Mutations in a nanobody against a YheU family protein

The surface covered by this nanobody lay on a YheU family protein from Gammaproteobacteria. It combined a partly helical stretch near the N-terminus with two strands and their connecting loop, mixing hydrophobic side chains with acidic and other polar ones. Every structure and binding outcome here was computed, and none came from an experiment.

Target sequence: MENLIEVPWDQLAEDTLQRLVEEFVTRDGTDYGEQEIELSRKVSQVVAGIKKKEYLIVYDQEMDSVHIVTAQQWRAAGG

Starting nanobody: EVQLVESGGGLVQPGGSLRLSCAASGFPVRSRSISWVRQAPGKGLEWIGRILRDGIALYNPSLKSLVTISRDNSKNTLYLQMNSLRAEDTATYYCATNDRSGMPGGYDYWGQGTTVTVSS

Here is the predicted structure of the unmutated complex.
């Protein structure tokens, strides 16, 4: 919790941000199959949401890694 | 013993490209975050970027369009690809990392640096 730091989205290369968001949107088991358009739309929504602070990119200092959380999750963790 | 050795520096023309290497020994390159940092003559240190253990790279936003950090775990080596170089990119380039705790902050281990000169 205290080891999480918000990372500005512009520190990530565009293709890395895209991939990180793709991993996030597929993490809940949603199967996009061969429907690239639907995945692409969802990814675009989350990217836009990151820029609006609806989602945050966080750096876990203990794990030395980056992942995405919702703003609600961030506030609940005391962020 | 943790060691980092930079190489690949030299003289390049403005607009040119160069790839620097950071050879790690004493630890697997994937086991720690490793940063690239540079210091222009007479200036302070400037953070370029960092590659995390999971392979995600973070960049100084002012340099992001010019640089790419990558890692080859089989060669235990980190790379810094630099493009569209300008005179202001003349500097000594270092790779640096922390103790095995993995905590970001100051750097415990530095290479000796490799010098890049951008001159017409």
């Amino acid at each position: 919790m205290e080891n999480l730091i918000e990372v500005p989205w512009d520190q990530l290369a565009e293709d890395t941000l895209q991939r990180l968001v793709e991993e996030f949107v597929t993490r809940d088991g949603t199967d996009y199959g061969e429907q690239e358009i639907e995945l692409s739309r969802k990814v675009s929504q989350v990217v836009a949401g990151i820029k609006k602070k609806e989602y945050l990119i966080v750096y876990d200092q203990e794990m030395d890694s980056v992942h995405i959380v919702t703003a609600q999750q961030w506030r609940a963790a005391g962020g | 013993e943790v060691q980092l050795v930079e190489s690949g520096g030299g003289l390049v023309q403005p607009g040119g490209s160069l790839r620097l290497s950071c050879a790690a020994s004493g630890f697997p390159v994937r086991s720690r975050s490793i940063s690239w940092v540079r210091q222009a003559p007479g200036k302070g240190l400037e953070w370029i970027g960092r590659i995390l253990r999971d392979g995600i790279a973070l960049y100084n936003p002012s340099l992001k369009s010019l640089v790419t950090i990558s890692r080859d775990n089989s060669k235990n080596t980190l790379y810094l690809q630099m493009n569209s170089l300008r005179a202001e990119d003349t500097a000594t380039y270092y790779c640096a990392t922390n103790d095995r705790s993995g905590m970001p902050g100051g750097y415990d281990y530095w290479g000796q640096g490799t010098t890049v000169t951008v001159s017409s």

Residues are numbered sequentially along each chain, without an antibody scheme, and belong to the binder unless marked as the target's. At the start, S33 in CDR1 and L52, R53 and D54 in CDR2 gathered around target D64 and S65. I56 and L58 rested on target T16, V66 and L12, while W47, Y59, P61 and K64 met the target segment from D10 to L12.

1. The mutant with L52P, I56V and A57V was predicted to bind far more loosely than the start. L52 had lain against target Y59, D64 and S65, and I56 against target T16 and V66. No reliable pose emerged afterwards. Proline may have distorted CDR2, although its effect was not separated from the others.

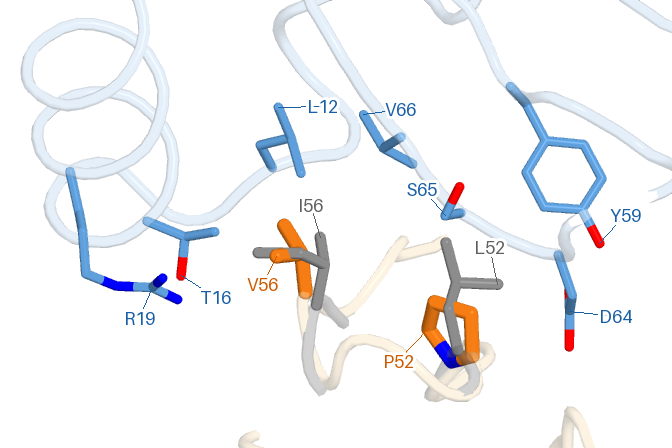
L52P and I56V near target T16, Y59, D64 and V66, with old side chains gray, new ones orange and target residues blue. Dashes in these pictures mark polar contacts in a single prediction; only those that persist from model to model count as bonds in the text.

2. R53M, I56Q and M103N amounted to a large downgrade in predicted binding. R53 had hydrogen-bonded to the backbone of target M63, which a methionine side chain could not reproduce, and glutamine put a polar group where I56 had met target V66. Either could have contributed, but the mutant could not be placed with confidence.

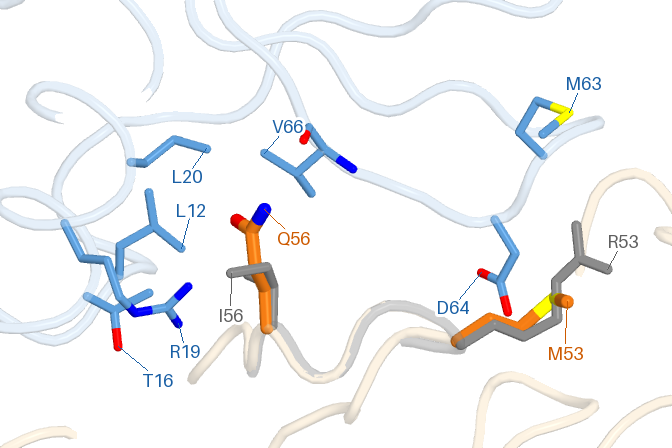
I56Q and R53M beside target T16, M63, D64 and V66.

3. With R32K, L52M and D54L, the modelled interaction was badly undermined. R32 had only grazed target D64, whereas L52 and D54 had both leaned on target S65. The new arrangement was uncertain. A more flexible side chain at 52 and a hydrophobic one at 54 may have suited this polar patch poorly.

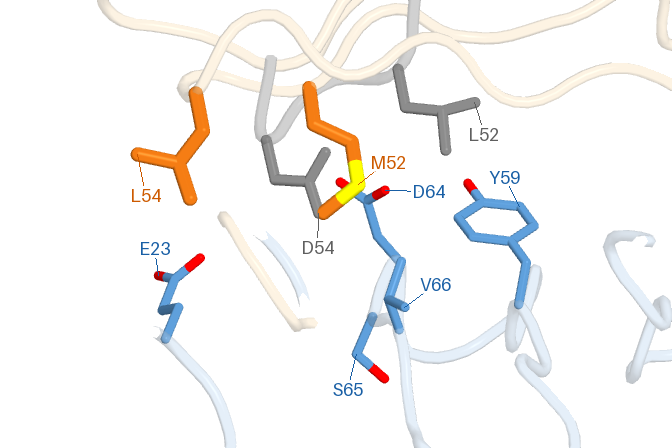
L52M and D54L with target Y59, D64 and S65.

4. With S33N in place, the binder was expected to bind much worse. The backbone of S33 had formed a hydrogen bond to target D64, and this mutation alone left no convincing complex. Since that bond needed no side chain, the likely difficulty was finding room for the larger asparagine.

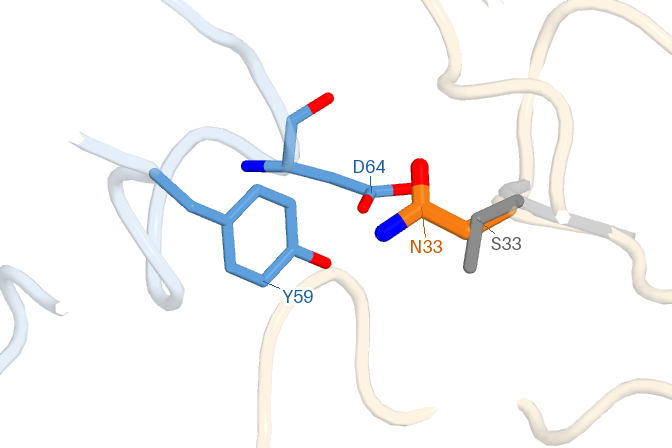
S33N next to target Y59 and D64.

5. With A57V, G102T and M103L applied, predicted binding was enhanced. In CDR3, L103 settled against target Q61, which methionine had only brushed. Positions 57 and 102 stayed peripheral, and I56 lost its contact with target T16. The leucine's closer fit may have helped, but no mutation was isolated. All three were carried forward in the best design so far.

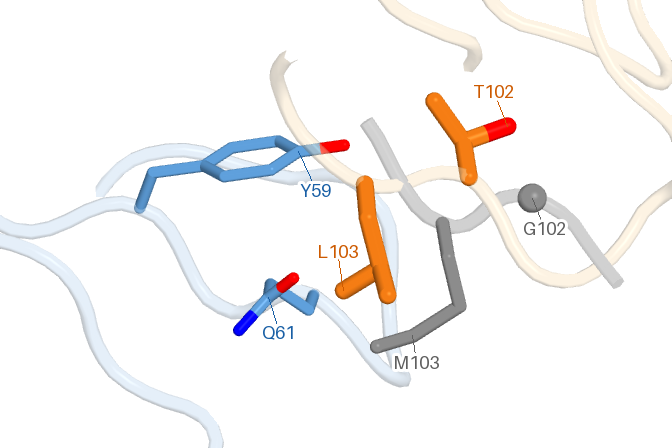
G102T and M103L facing target Y59 and Q61.

6. Under S33G, L58V and N98S, computed binding was severely impaired. In the best design so far, L58 had rested on target L12, S33 had only skimmed target D64, and N98 had made no lasting contact. Valine might have been too short to replace the leucine, though there was no dependable pose to show it.

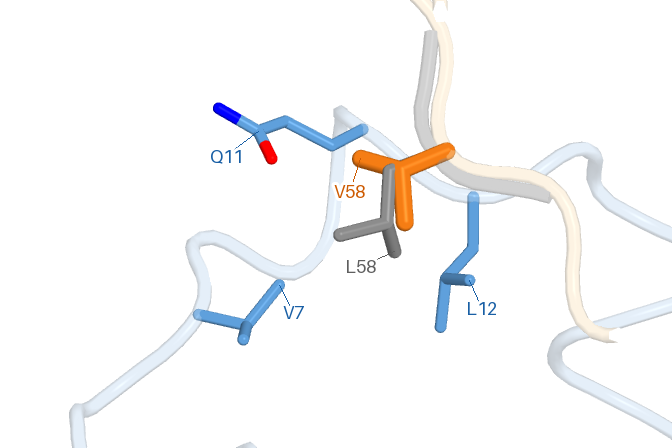
L58V near target V7, Q11 and L12.

7. The mutant with S33H, R53L and Y59T was predicted to be a far looser binder than the best design so far. R53 had formed a salt bridge with target D64 and hydrogen bonds to the backbone of target E62 and M63, all impossible for a leucine side chain. Binder Y59 had paired backbones with target Q11. The mutant's placement was unresolved, but lost polar contacts and crowding at 33 were plausible causes.

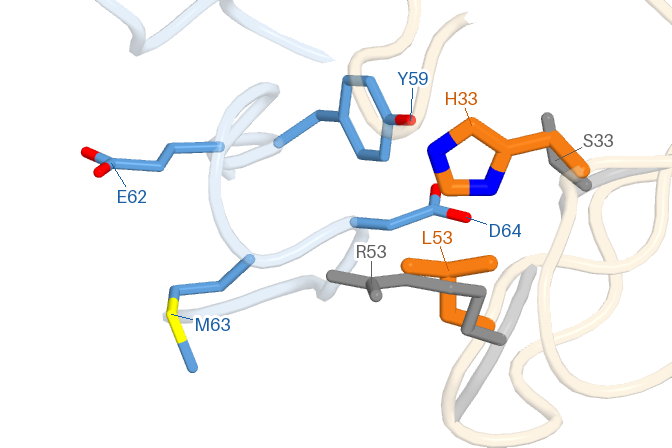
R53L and S33H beside target E62, M63 and D64.

8. D54T was a neutral mutation for predicted binding and was not kept. Aspartate had lain against target S65, whereas threonine lay against target D64. Meanwhile L103 gained contact with target Y59, and L52 lost contact with target S65. The negative charge at 54 therefore seemed dispensable.

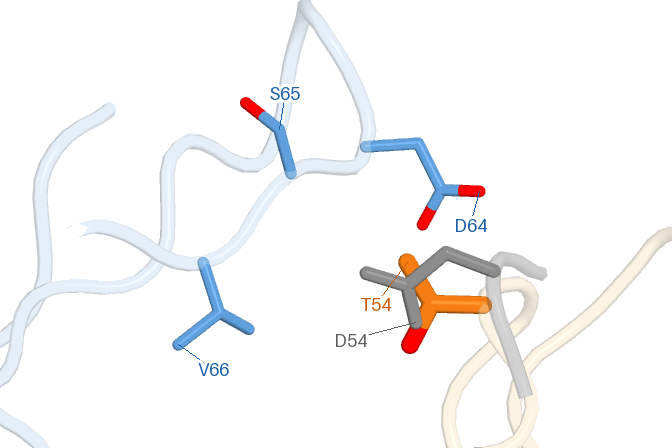
D54T with target D64, S65 and V66.

9. L52V, I56P and L58F greatly undermined the modelled interaction. The original side chains had covered target Y59, V66 and L12, respectively, and their replacements gave no trustworthy pose. Shortening one, enlarging another and placing proline between them probably spoiled the fit of this hydrophobic face.

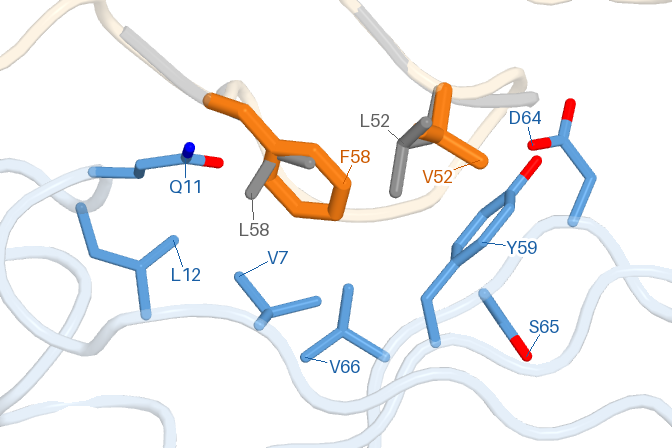
L52V and L58F near target V7, L12, Y59 and V66.

10. Carrying R30S, S33G and L58V, the binder was expected to bind much worse. Its pose shifted, with V58 meeting target V7 and Y59 where leucine had met target L12. W47 moved from target Q11 to target I5, and R53 lost hydrogen bonds to target M63 and D64. New contacts, including a salt bridge from R50 to target D64, apparently did not compensate. Position 30 stayed clear of the target, and 33 remained marginal.

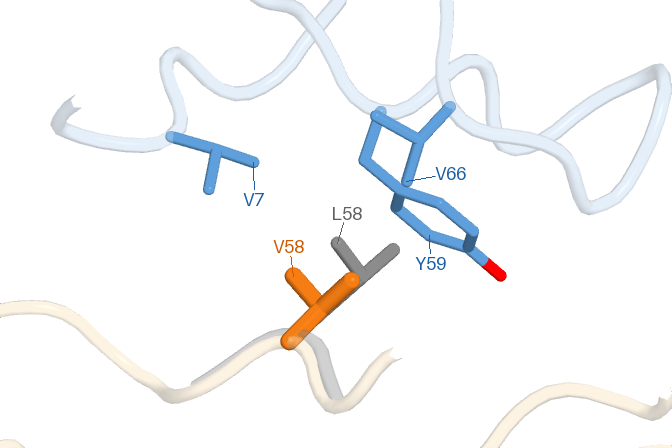
L58V with target V7, Y59 and V66.

11. With R32G, S33N and L58I applied, predicted binding was sharply reduced. R32 and S33 had lightly touched target D64, and L58 had sat on target L12. No credible complex remained. S33N had already been damaging alone, so this mutant said little about the other two mutations.

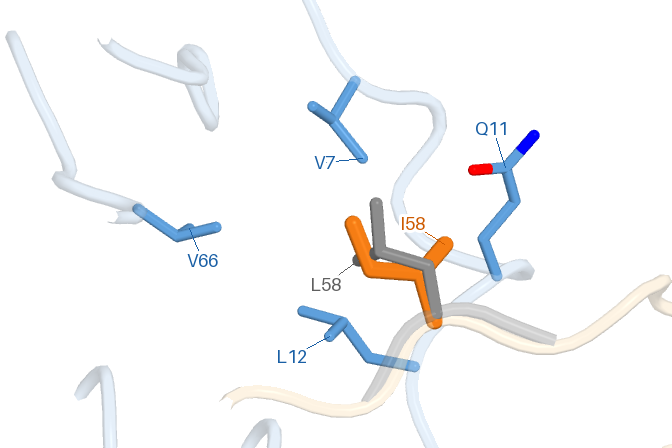
L58I beside target V7, Q11, L12 and V66.

12. Under S33G, computed binding was improved, and the mutation joined the best design so far. Where serine had grazed target D64, the glycine backbone hydrogen-bonded to it, and R50 gained a salt bridge to the same residue. I56 regained target T16, although R53 gave up its salt bridge and its bond to target M63, and binder K64 no longer rested on target L12. Removing the side chain probably made room for the carboxylate. This also made L58V the likelier culprit in mutants 6 and 10.

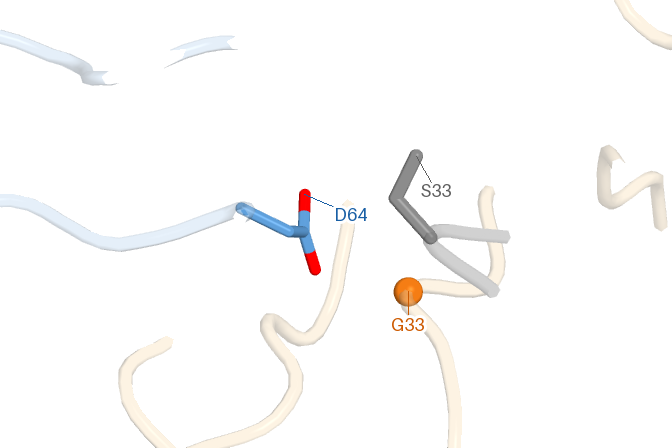
S33G next to target D64.

13. The mutant with G33Y, R50T and I51N was predicted to bind far more loosely. G33 and R50 had both held target D64, with I51 at its fringe. The new pose was unreliable, but a bulky ring at 33 and the loss of positive charge at 50 could each have disrupted that grip.

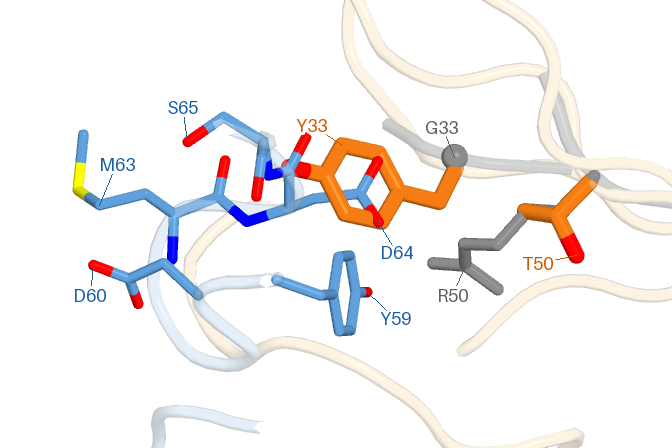
G33Y and R50T near target Y59, D60 and D64.

14. R53I, D54T and I56Y made for a steep downgrade in modelled binding. R53 had lain along target D64, and I56 against target T16 and V66. The mutant had no well-defined placement. Because D54T had been tolerated earlier, suspicion fell on the branched hydrophobic residue at 53, the large ring at 56, or both.

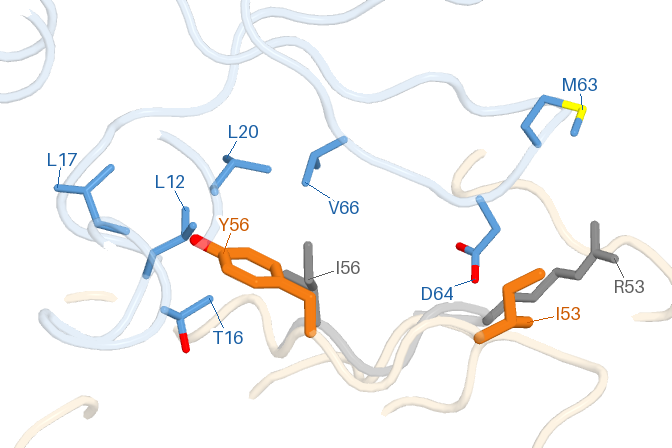
I56Y and R53I with target T16, L20, D64 and V66.

15. R53K left the predicted interaction essentially undisturbed and was not carried forward. Like arginine, lysine lay against target D64 and hydrogen-bonded to it through the backbone. Either long, positively charged side chain seemed adequate beside this acidic loop.

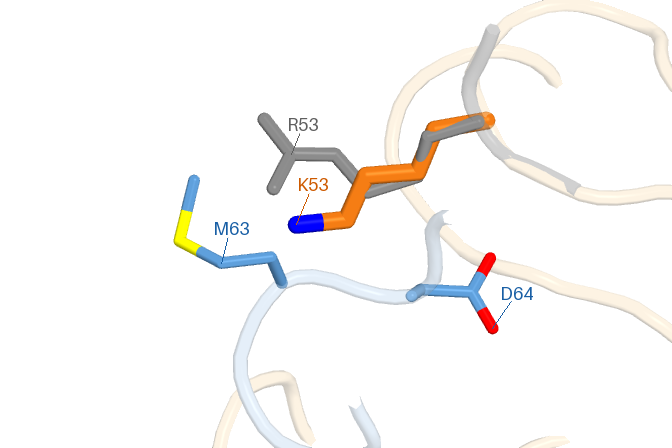
R53K beside target M63 and D64.

16. With R50K, R53L and L58I in place, the binder was expected to bind much worse. R50 and R53 had engaged target D64, and L58 target L12, but the new contacts could not be assigned with confidence. Lysine's shorter reach, the lost charge at 53 and the altered branching at 58 were all possible causes.

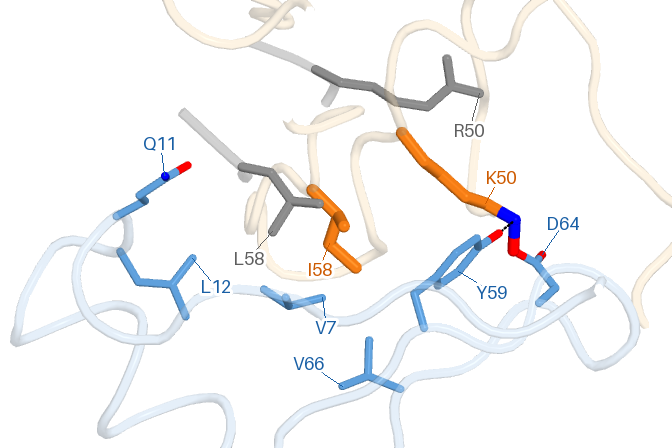
L58I and R50K near target V7, L12, Y59 and D64.

17. With S31D, I34T and P104Y applied, predicted binding was enhanced, and all three entered the best design so far. Proline had only brushed target Q61, whereas Y104 lay against target Q11 and hydrogen-bonded to it. R53 gained a bond between its backbone and that of target D64, L58 reached target V7, and S101 met target Q61, while I56 left target T16. Tyrosine offered the most direct explanation, though positions 31 and 34, without steady target contacts, may have acted indirectly.

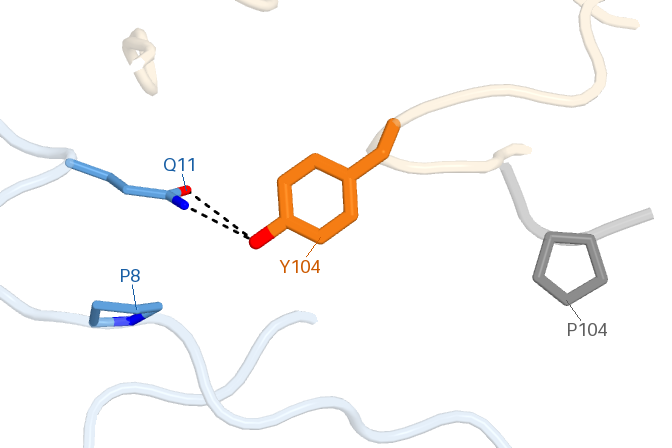
P104Y with target P8 and Q11.

18. Under I56F, Y59G and Y104F, computed binding was heavily impaired. F56 kept target V66 and spread onto target T16, R19 and L20, and G59 retained the backbone bond to target Q11. However, F104, lacking the hydroxyl, lost its hydrogen bond and most of its contact with that glutamine, and W47 also came away from it. These losses, or added flexibility from glycine, may have outweighed the broader contact at 56.

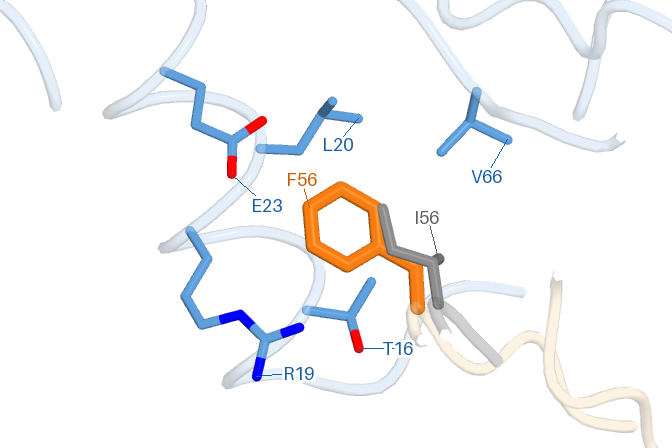
I56F beside target T16, R19, L20 and V66.

The best design overall was mutant 17, which carried S31D, S33G, I34T, A57V, G102T, M103L and P104Y and was predicted to bind far better than the start.

Final sequence: EVQLVESGGGLVQPGGSLRLSCAASGFPVRDRGTSWVRQAPGKGLEWIGRILRDGIVLYNPSLKSLVTISRDNSKNTLYLQMNSLRAEDTATYYCATNDRSTLYGGYDYWGQGTTVTVSS

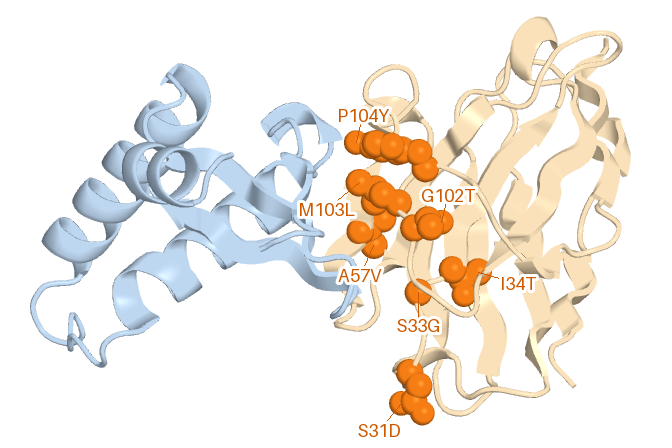
The whole final complex, with the target pale blue, the binder pale orange and side chains that differ from the start as orange spheres.

The predictions favored a binder that held two polar target residues, D64 and Q11, with hydrophobic contact between them. Target D64 was best served by glycine at binder position 33, arginine at 50 for a salt bridge, and arginine or lysine at 53, while position 54 accepted aspartate or threonine. Target Q11 was held by binder W47, P61, the backbone of Y59 and a hydrogen-bonding tyrosine at 104. The aliphatic side chains of L52, I56, L58 and L103 covered target V7, L12, Y59 and V66.

The clearest thing to avoid was added bulk at 33. The predictions also disfavored reshaping the side chains at 52, 56 and 58, replacing R50, putting a hydrophobic residue at 53 and removing the hydroxyl at 104, although those mutations were seen only in combinations.